Student: One tyrosine on a target helix touches all three heavy-chain loops of this antibody Fv. It belongs to a NIF system FeS cluster assembly NifU C-terminal domain-containing protein from Silvanigrellales.

The target is: MQNLEQYNAIKGFIDEKISPGVMAHGGEVNVISLENNILTLELSGSCGSCSIQAYTSESISNYILEEFPELDDVIVTDQ

The starting design is: VH: QVQLVQSGAEVKKPGSSVKVSCKASGGNIKYYFIHWVRQAPGQGLEWIGRIEFGYGETNYNQKFKGRATITADKSTSTAYMELSSLRSEDTAVYYCARSPSPIFDLWDYWGQGTLVTVSS VL: QIQLTQSPSSLSASVGDRVTITCSASSSISYLYWYQQKPGKAPKAWIYYTPYSSSGVPSRFSGSGSGTDYTLTISSLQPEDFATYYCQQFDSDPATFGGGTKVEIK

Tutor: That is target Y55, numbering sequentially along each chain rather than by an antibody scheme. Every structure and binding verdict here comes from computation, not measurement.

Student: Does the antibody bind better with heavy-chain E52V and I103V plus light-chain Y52H and F90T?

Tutor: Yes, it is predicted to, and this becomes the current lead. Heavy-chain V103 keeps target V22 but trades H25 and T56 for G21 and I60. Heavy-chain V52 still lies against target Y55, without glutamate's hydrogen bond. Light-chain H52 stays on target E16, and position 90 has no lasting contact either way. No single mutation can take the credit.

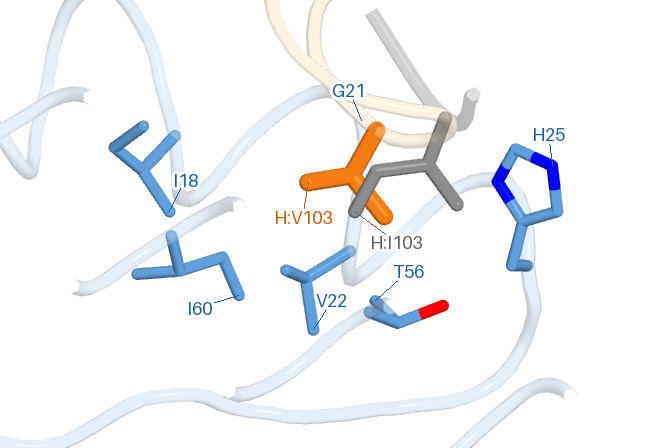
Heavy-chain I103V is shown with the old side chain gray, the new one orange, and target residues including G21, V22 and I60 blue. In every panel, a dashed line is a polar contact in that particular model; the text counts only contacts that most of the models share.

Student: Would light-chain H52N make the complex more or less stable?

Tutor: About equally stable, in the model. The smaller asparagine only grazes target E16, so the ring's packing there seems to matter little. Histidine stays.

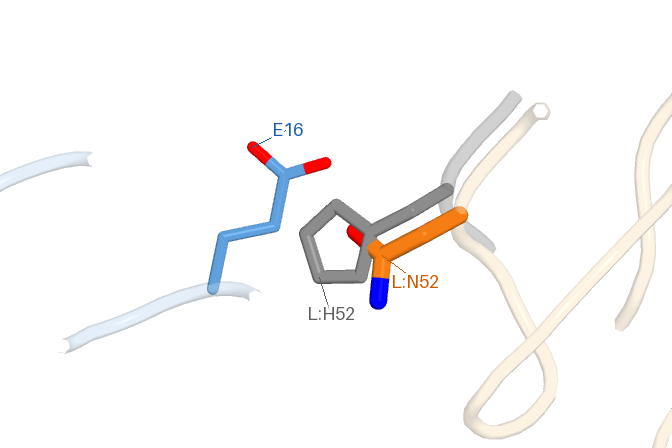
Light-chain H52N appears beside target E16.

Student: Judge heavy-chain F104L: does binding drop?

Tutor: No, predicted binding holds steady. This CDR-H3 leucine keeps target Y63 and exchanges K17 for I18, suggesting that an aromatic ring is unnecessary. The current lead is unchanged.

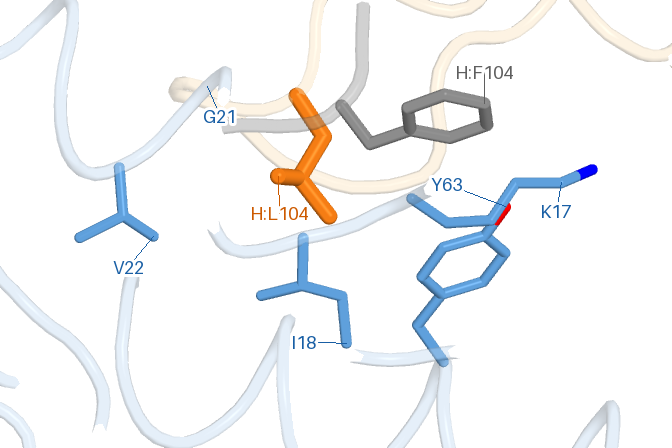
Heavy-chain F104L is shown with target K17, I18 and Y63.

Student: Would binding suffer with heavy-chain N28R, Y32F and Y55N plus light-chain Y31F?

Tutor: Yes, it is expected to, so the set is dropped. Heavy-chain R28 adds contacts with target L65 and E66, but F32 lacks the hydroxyl that bonded to E66. Heavy-chain N55 lets go of target Y55 and E58, and heavy-chain S101 loses its hydrogen bond to target S59. Light-chain F31 packs as before. The losses may outweigh the gains, but this round cannot separate them.

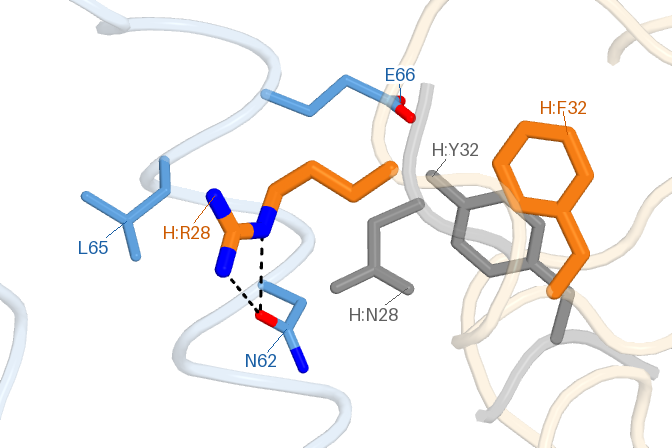
Heavy-chain N28R and Y32F appear with target N62, L65 and E66.

Student: How would you describe the impact of heavy-chain S101R?

Tutor: Strongly negative, by prediction, so serine stays. Its small side chain hydrogen-bonds to target S59. Arginine bonds there only through backbone and leans on target Y55, which heavy-chain P102 no longer touches. There is probably too little room for it.

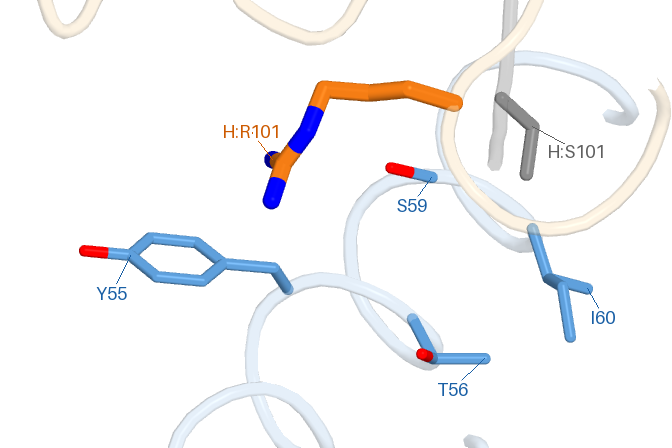
Heavy-chain S101R is shown with target Y55 and S59.

Student: Is binding better with heavy-chain Y55W, P100G and S101N plus light-chain Y31L?

Tutor: No, it is computed to be far worse, and none is kept. Heavy-chain G100 loses target Y63, and heavy-chain N101 loses target S59. The tryptophan retains target Y55 without the bond to E58, while the leucine retains target A24 without P20. Glycine may also loosen CDR-H3, though no cause is isolated.

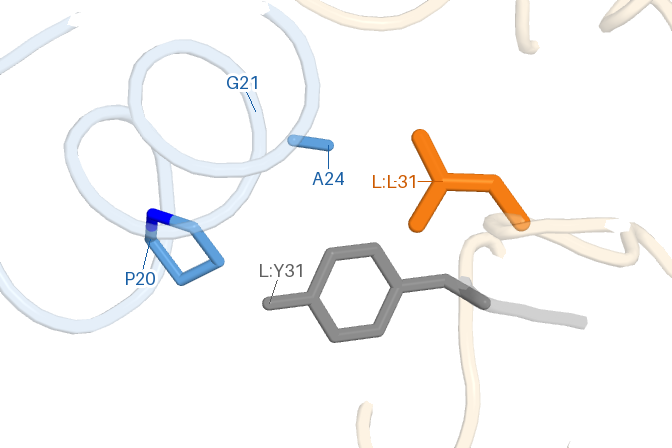
Light-chain Y31L appears with target P20, G21 and A24.

Student: With heavy-chain F104A, would the complex be more or less stable?

Tutor: More stable, as modelled, making this the current lead. Alanine still touches target Y63, while heavy-chain L106 takes over target K17. Heavy-chain V103 leaves target G21 for H25 and T56, but it does that with leucine at 104 too, so that shift alone cannot explain the gain. Perhaps removing bulk lets the loop settle more comfortably.

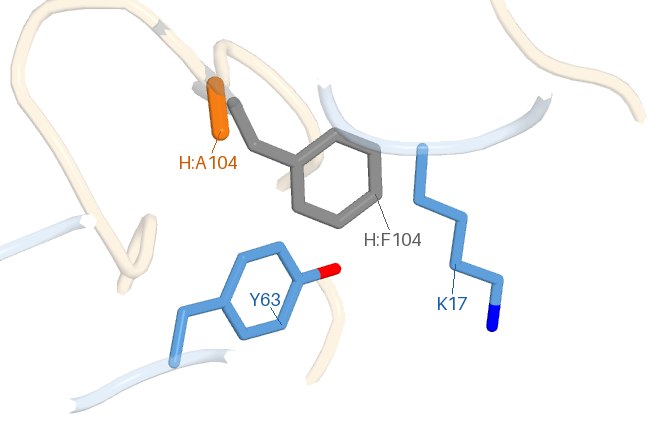
Heavy-chain F104A is shown with target K17 and Y63.

Student: Judge heavy-chain Y31I: does binding drop?

Tutor: No, it holds steady in the prediction. This CDR-H1 isoleucine keeps target Y55 and E58 but loses S59 and N62. New contacts elsewhere, including a hydrogen bond from heavy-chain E57 to target Y55, may compensate. Tyrosine stays.

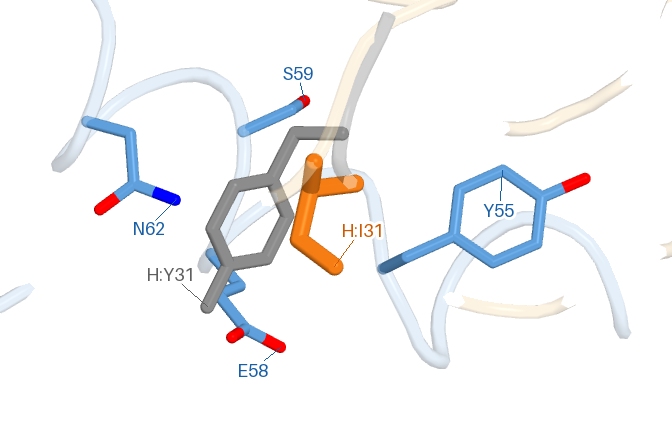
Heavy-chain Y31I appears with target Y55, E58, S59 and N62.

Student: If heavy-chain P102V were made, would binding suffer?

Tutor: Yes, predicted binding suffers badly, so proline remains. It rests against target Y55, whereas valine meets H25, and the bond between heavy-chain S101 and target S59 disappears. Proline's rigid ring plausibly holds the neighbouring serine in position.

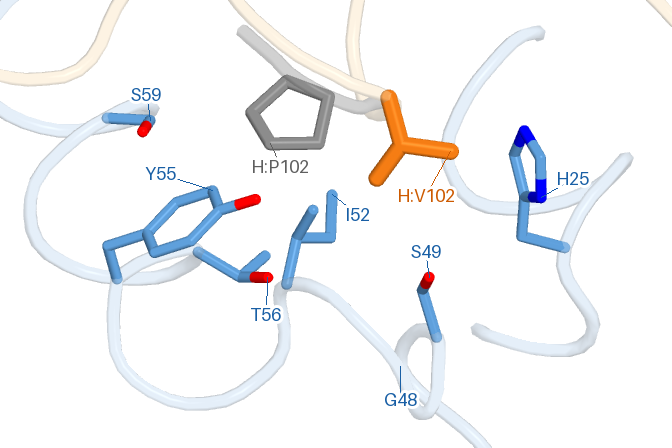
Heavy-chain P102V is shown with target H25, Y55 and S59.

Student: What is the impact of heavy-chain D105Y?

Tutor: Negative, the model suggests, and it is set aside. Aspartate only brushes target H25, and tyrosine finds no stable partner. Heavy-chain L106 loses target K17 and light-chain Y49 loses target G21, so the harm may be indirect.

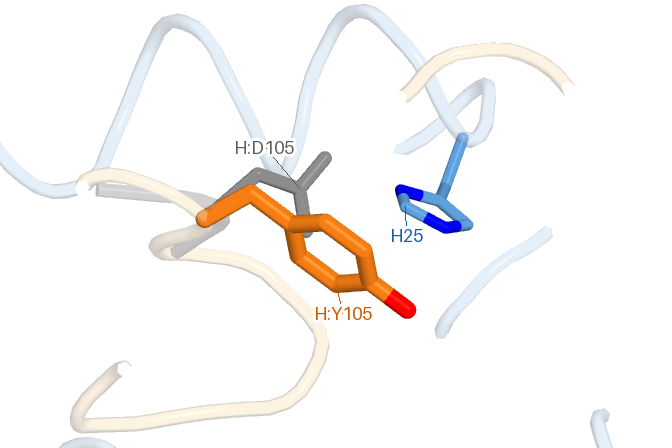
Heavy-chain D105Y appears with target H25.

Student: Does the antibody bind better with heavy-chain S101K?

Tutor: No, the prediction is far worse. Lysine gives up the hydrogen bond and packing with target S59, while heavy-chain V103 and A104 lose contacts with target H25, T56 and Y63. As with arginine, a long, charged side chain seems to disturb the loop's fit. Serine stays.

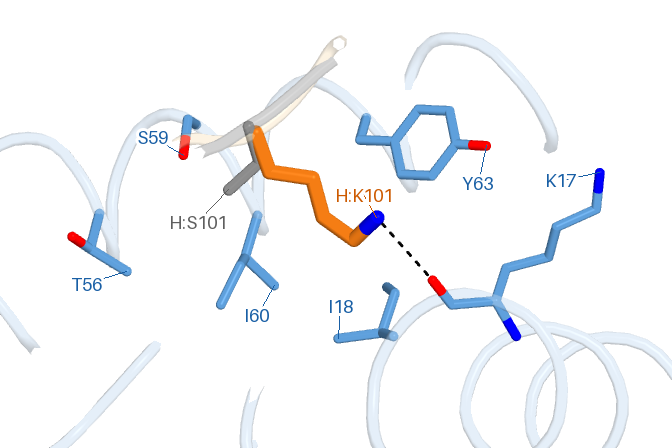
Heavy-chain S101K is shown with target T56, S59 and Y63.

Student: Would heavy-chain Y55E, R98K and P100F plus light-chain S55N make the complex more or less stable?

Tutor: Much less stable, by computation, so all are discarded. Heavy-chain F100 spreads across target N62, Y63 and E66, but K98 fails to keep arginine's salt bridge to E66. The glutamate scarcely reaches target Y55, and heavy-chain S101 again loses its bond to target S59. Light-chain position 55 stays out of contact. Any of those losses could contribute.

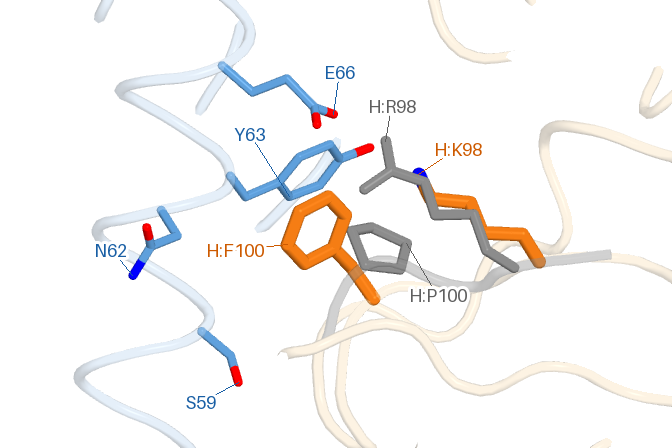
Heavy-chain P100F and R98K appear with target S59, N62, Y63 and E66.

Student: Judge heavy-chain E57G: does binding drop?

Tutor: No, it is expected to hold steady. This CDR-H2 glutamate only skims target S51 and I52, so glycine apparently forfeits little by missing them. The current lead stands.

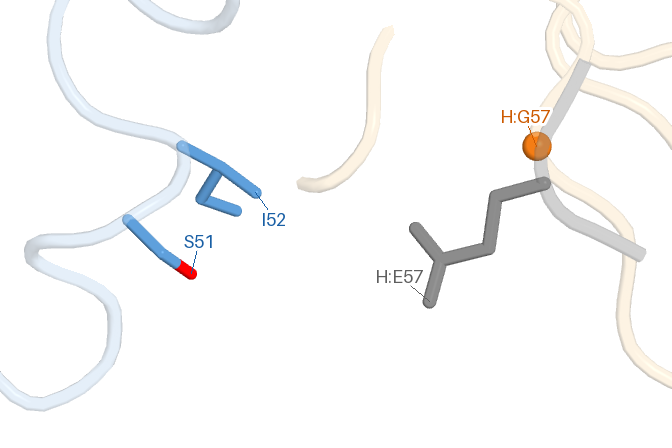
Heavy-chain E57G is shown with target S51 and I52.

Student: Would binding suffer with heavy-chain G27H?

Tutor: Yes, modelled binding suffers, so glycine stays. Both residues hardly touch target E66, so their own contacts don't explain it. Heavy-chain Y31 loses its packing against target Y55, which may reflect a reshaped CDR-H1.

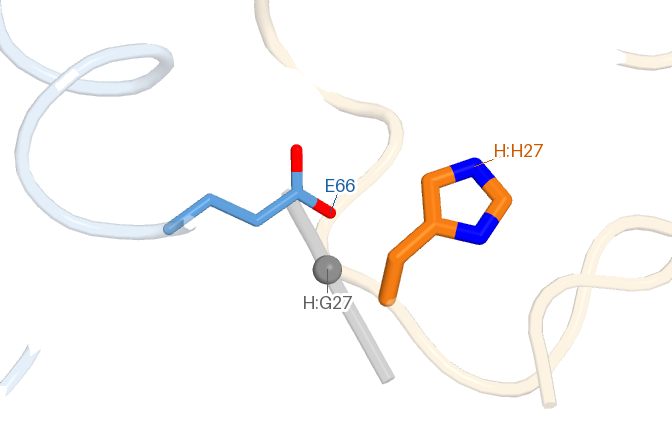
Heavy-chain G27H appears with target E66.

Student: How would you describe the impact of light-chain Y49Q?

Tutor: Negative, according to the prediction. This CDR-L2 tyrosine covers target K17, P20 and G21, and glutamine holds none of them. A broad ring probably suits that stretch of helix better than a flexible polar chain. Tyrosine is retained.

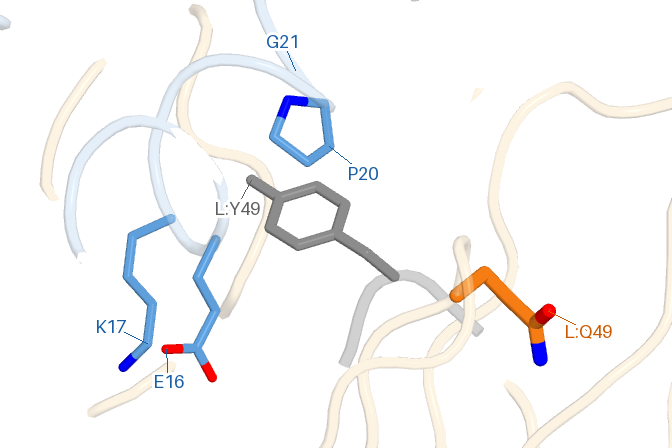
Light-chain Y49Q is shown with target K17, P20 and G21.

Student: Is binding better with heavy-chain Y32H?

Tutor: No, it is predicted to be about the same, and the mutation is not kept. Histidine loses the hydrogen bond to target E66 and merely brushes it and N62, so that bond looks dispensable.

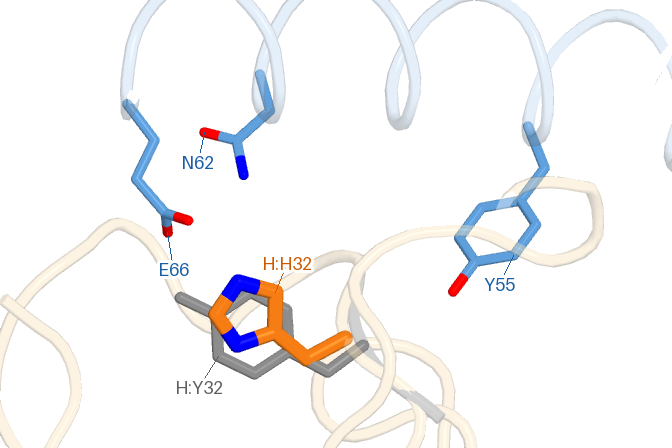
Heavy-chain Y32H appears with target N62 and E66.

Student: Would light-chain Y48H leave the complex more or less stable?

Tutor: About equally stable, as computed. This framework position keeps target K17 and adds packing and a hydrogen bond with E16. Such a bond may only repay the cost of displacing water. Tyrosine stays.

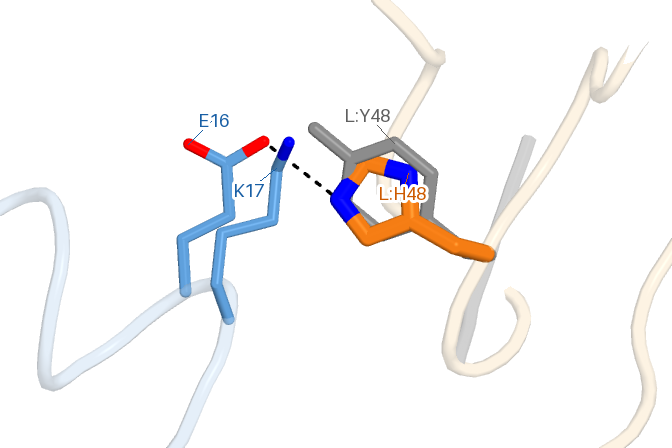
Light-chain Y48H is shown with target E16 and K17.

Student: Judge heavy-chain N28R alone: does binding drop?

Tutor: No, predicted binding climbs, and this becomes the current lead. Asparagine hardly reaches target N62 and E66. Arginine lies along N62, L65 and E66, with backbone hydrogen bonds to N62 and E66, so its length probably helps. Heavy-chain Y32 also gains packing against target E66, and heavy-chain E57 bonds to target Y55. The earlier round containing N28R shows how a group can hide a useful mutation.

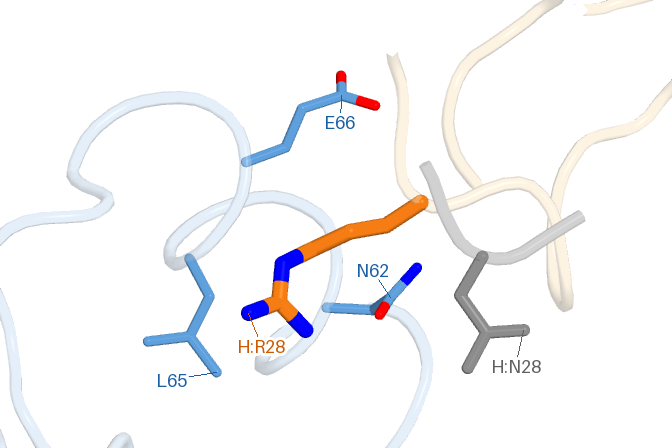
Heavy-chain N28R appears with target N62, L65 and E66.

Student: Which design is best overall?

Tutor: The one carrying heavy-chain N28R, E52V, I103V and F104A with light-chain Y52H and F90T. Its predicted binding is far better than the start's, and its interface is modelled with confidence.

Its sequence is: VH: QVQLVQSGAEVKKPGSSVKVSCKASGGRIKYYFIHWVRQAPGQGLEWIGRIVFGYGETNYNQKFKGRATITADKSTSTAYMELSSLRSEDTAVYYCARSPSPVADLWDYWGQGTLVTVSS VL: QIQLTQSPSSLSASVGDRVTITCSASSSISYLYWYQQKPGKAPKAWIYYTPHSSSGVPSRFSGSGSGTDYTLTISSLQPEDFATYYCQQTDSDPATFGGGTKVEIK

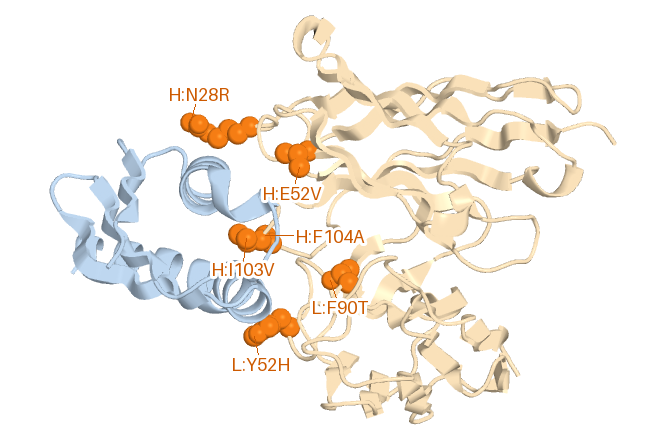
The whole final complex shows the target pale blue, the binder pale orange, and side chains that differ from the start as orange spheres.

Student: So what does this target want from a binder?

Tutor: The predictions favor a compact CDR-H3 against the helix bearing target Y55, S59 and Y63. On the heavy chain, that means serine at 101 for its hydrogen bond, proline at 102, and small nonpolar residues around them: P100, V103 and A104, of which only the alanine is tested alone.

Around target E66, they favor heavy-chain arginines, at 28 for packing and, less certainly, at 98 for a salt bridge. Heavy-chain Y31 and Y55 pack against target Y55, though isoleucine serves at 31. Light-chain Y49 supplies a ring over target K17, P20 and G21.

They disfavor long, positively charged residues at heavy-chain 101, valine at 102, bulky rings at 27 or 105, and glutamine at light-chain 49. Heavy-chain 32 and 57 and light-chain 48 and 52 tolerate the single mutations tried, whereas every variant that loses the serine's hydrogen bond to target S59 is predicted to bind worse.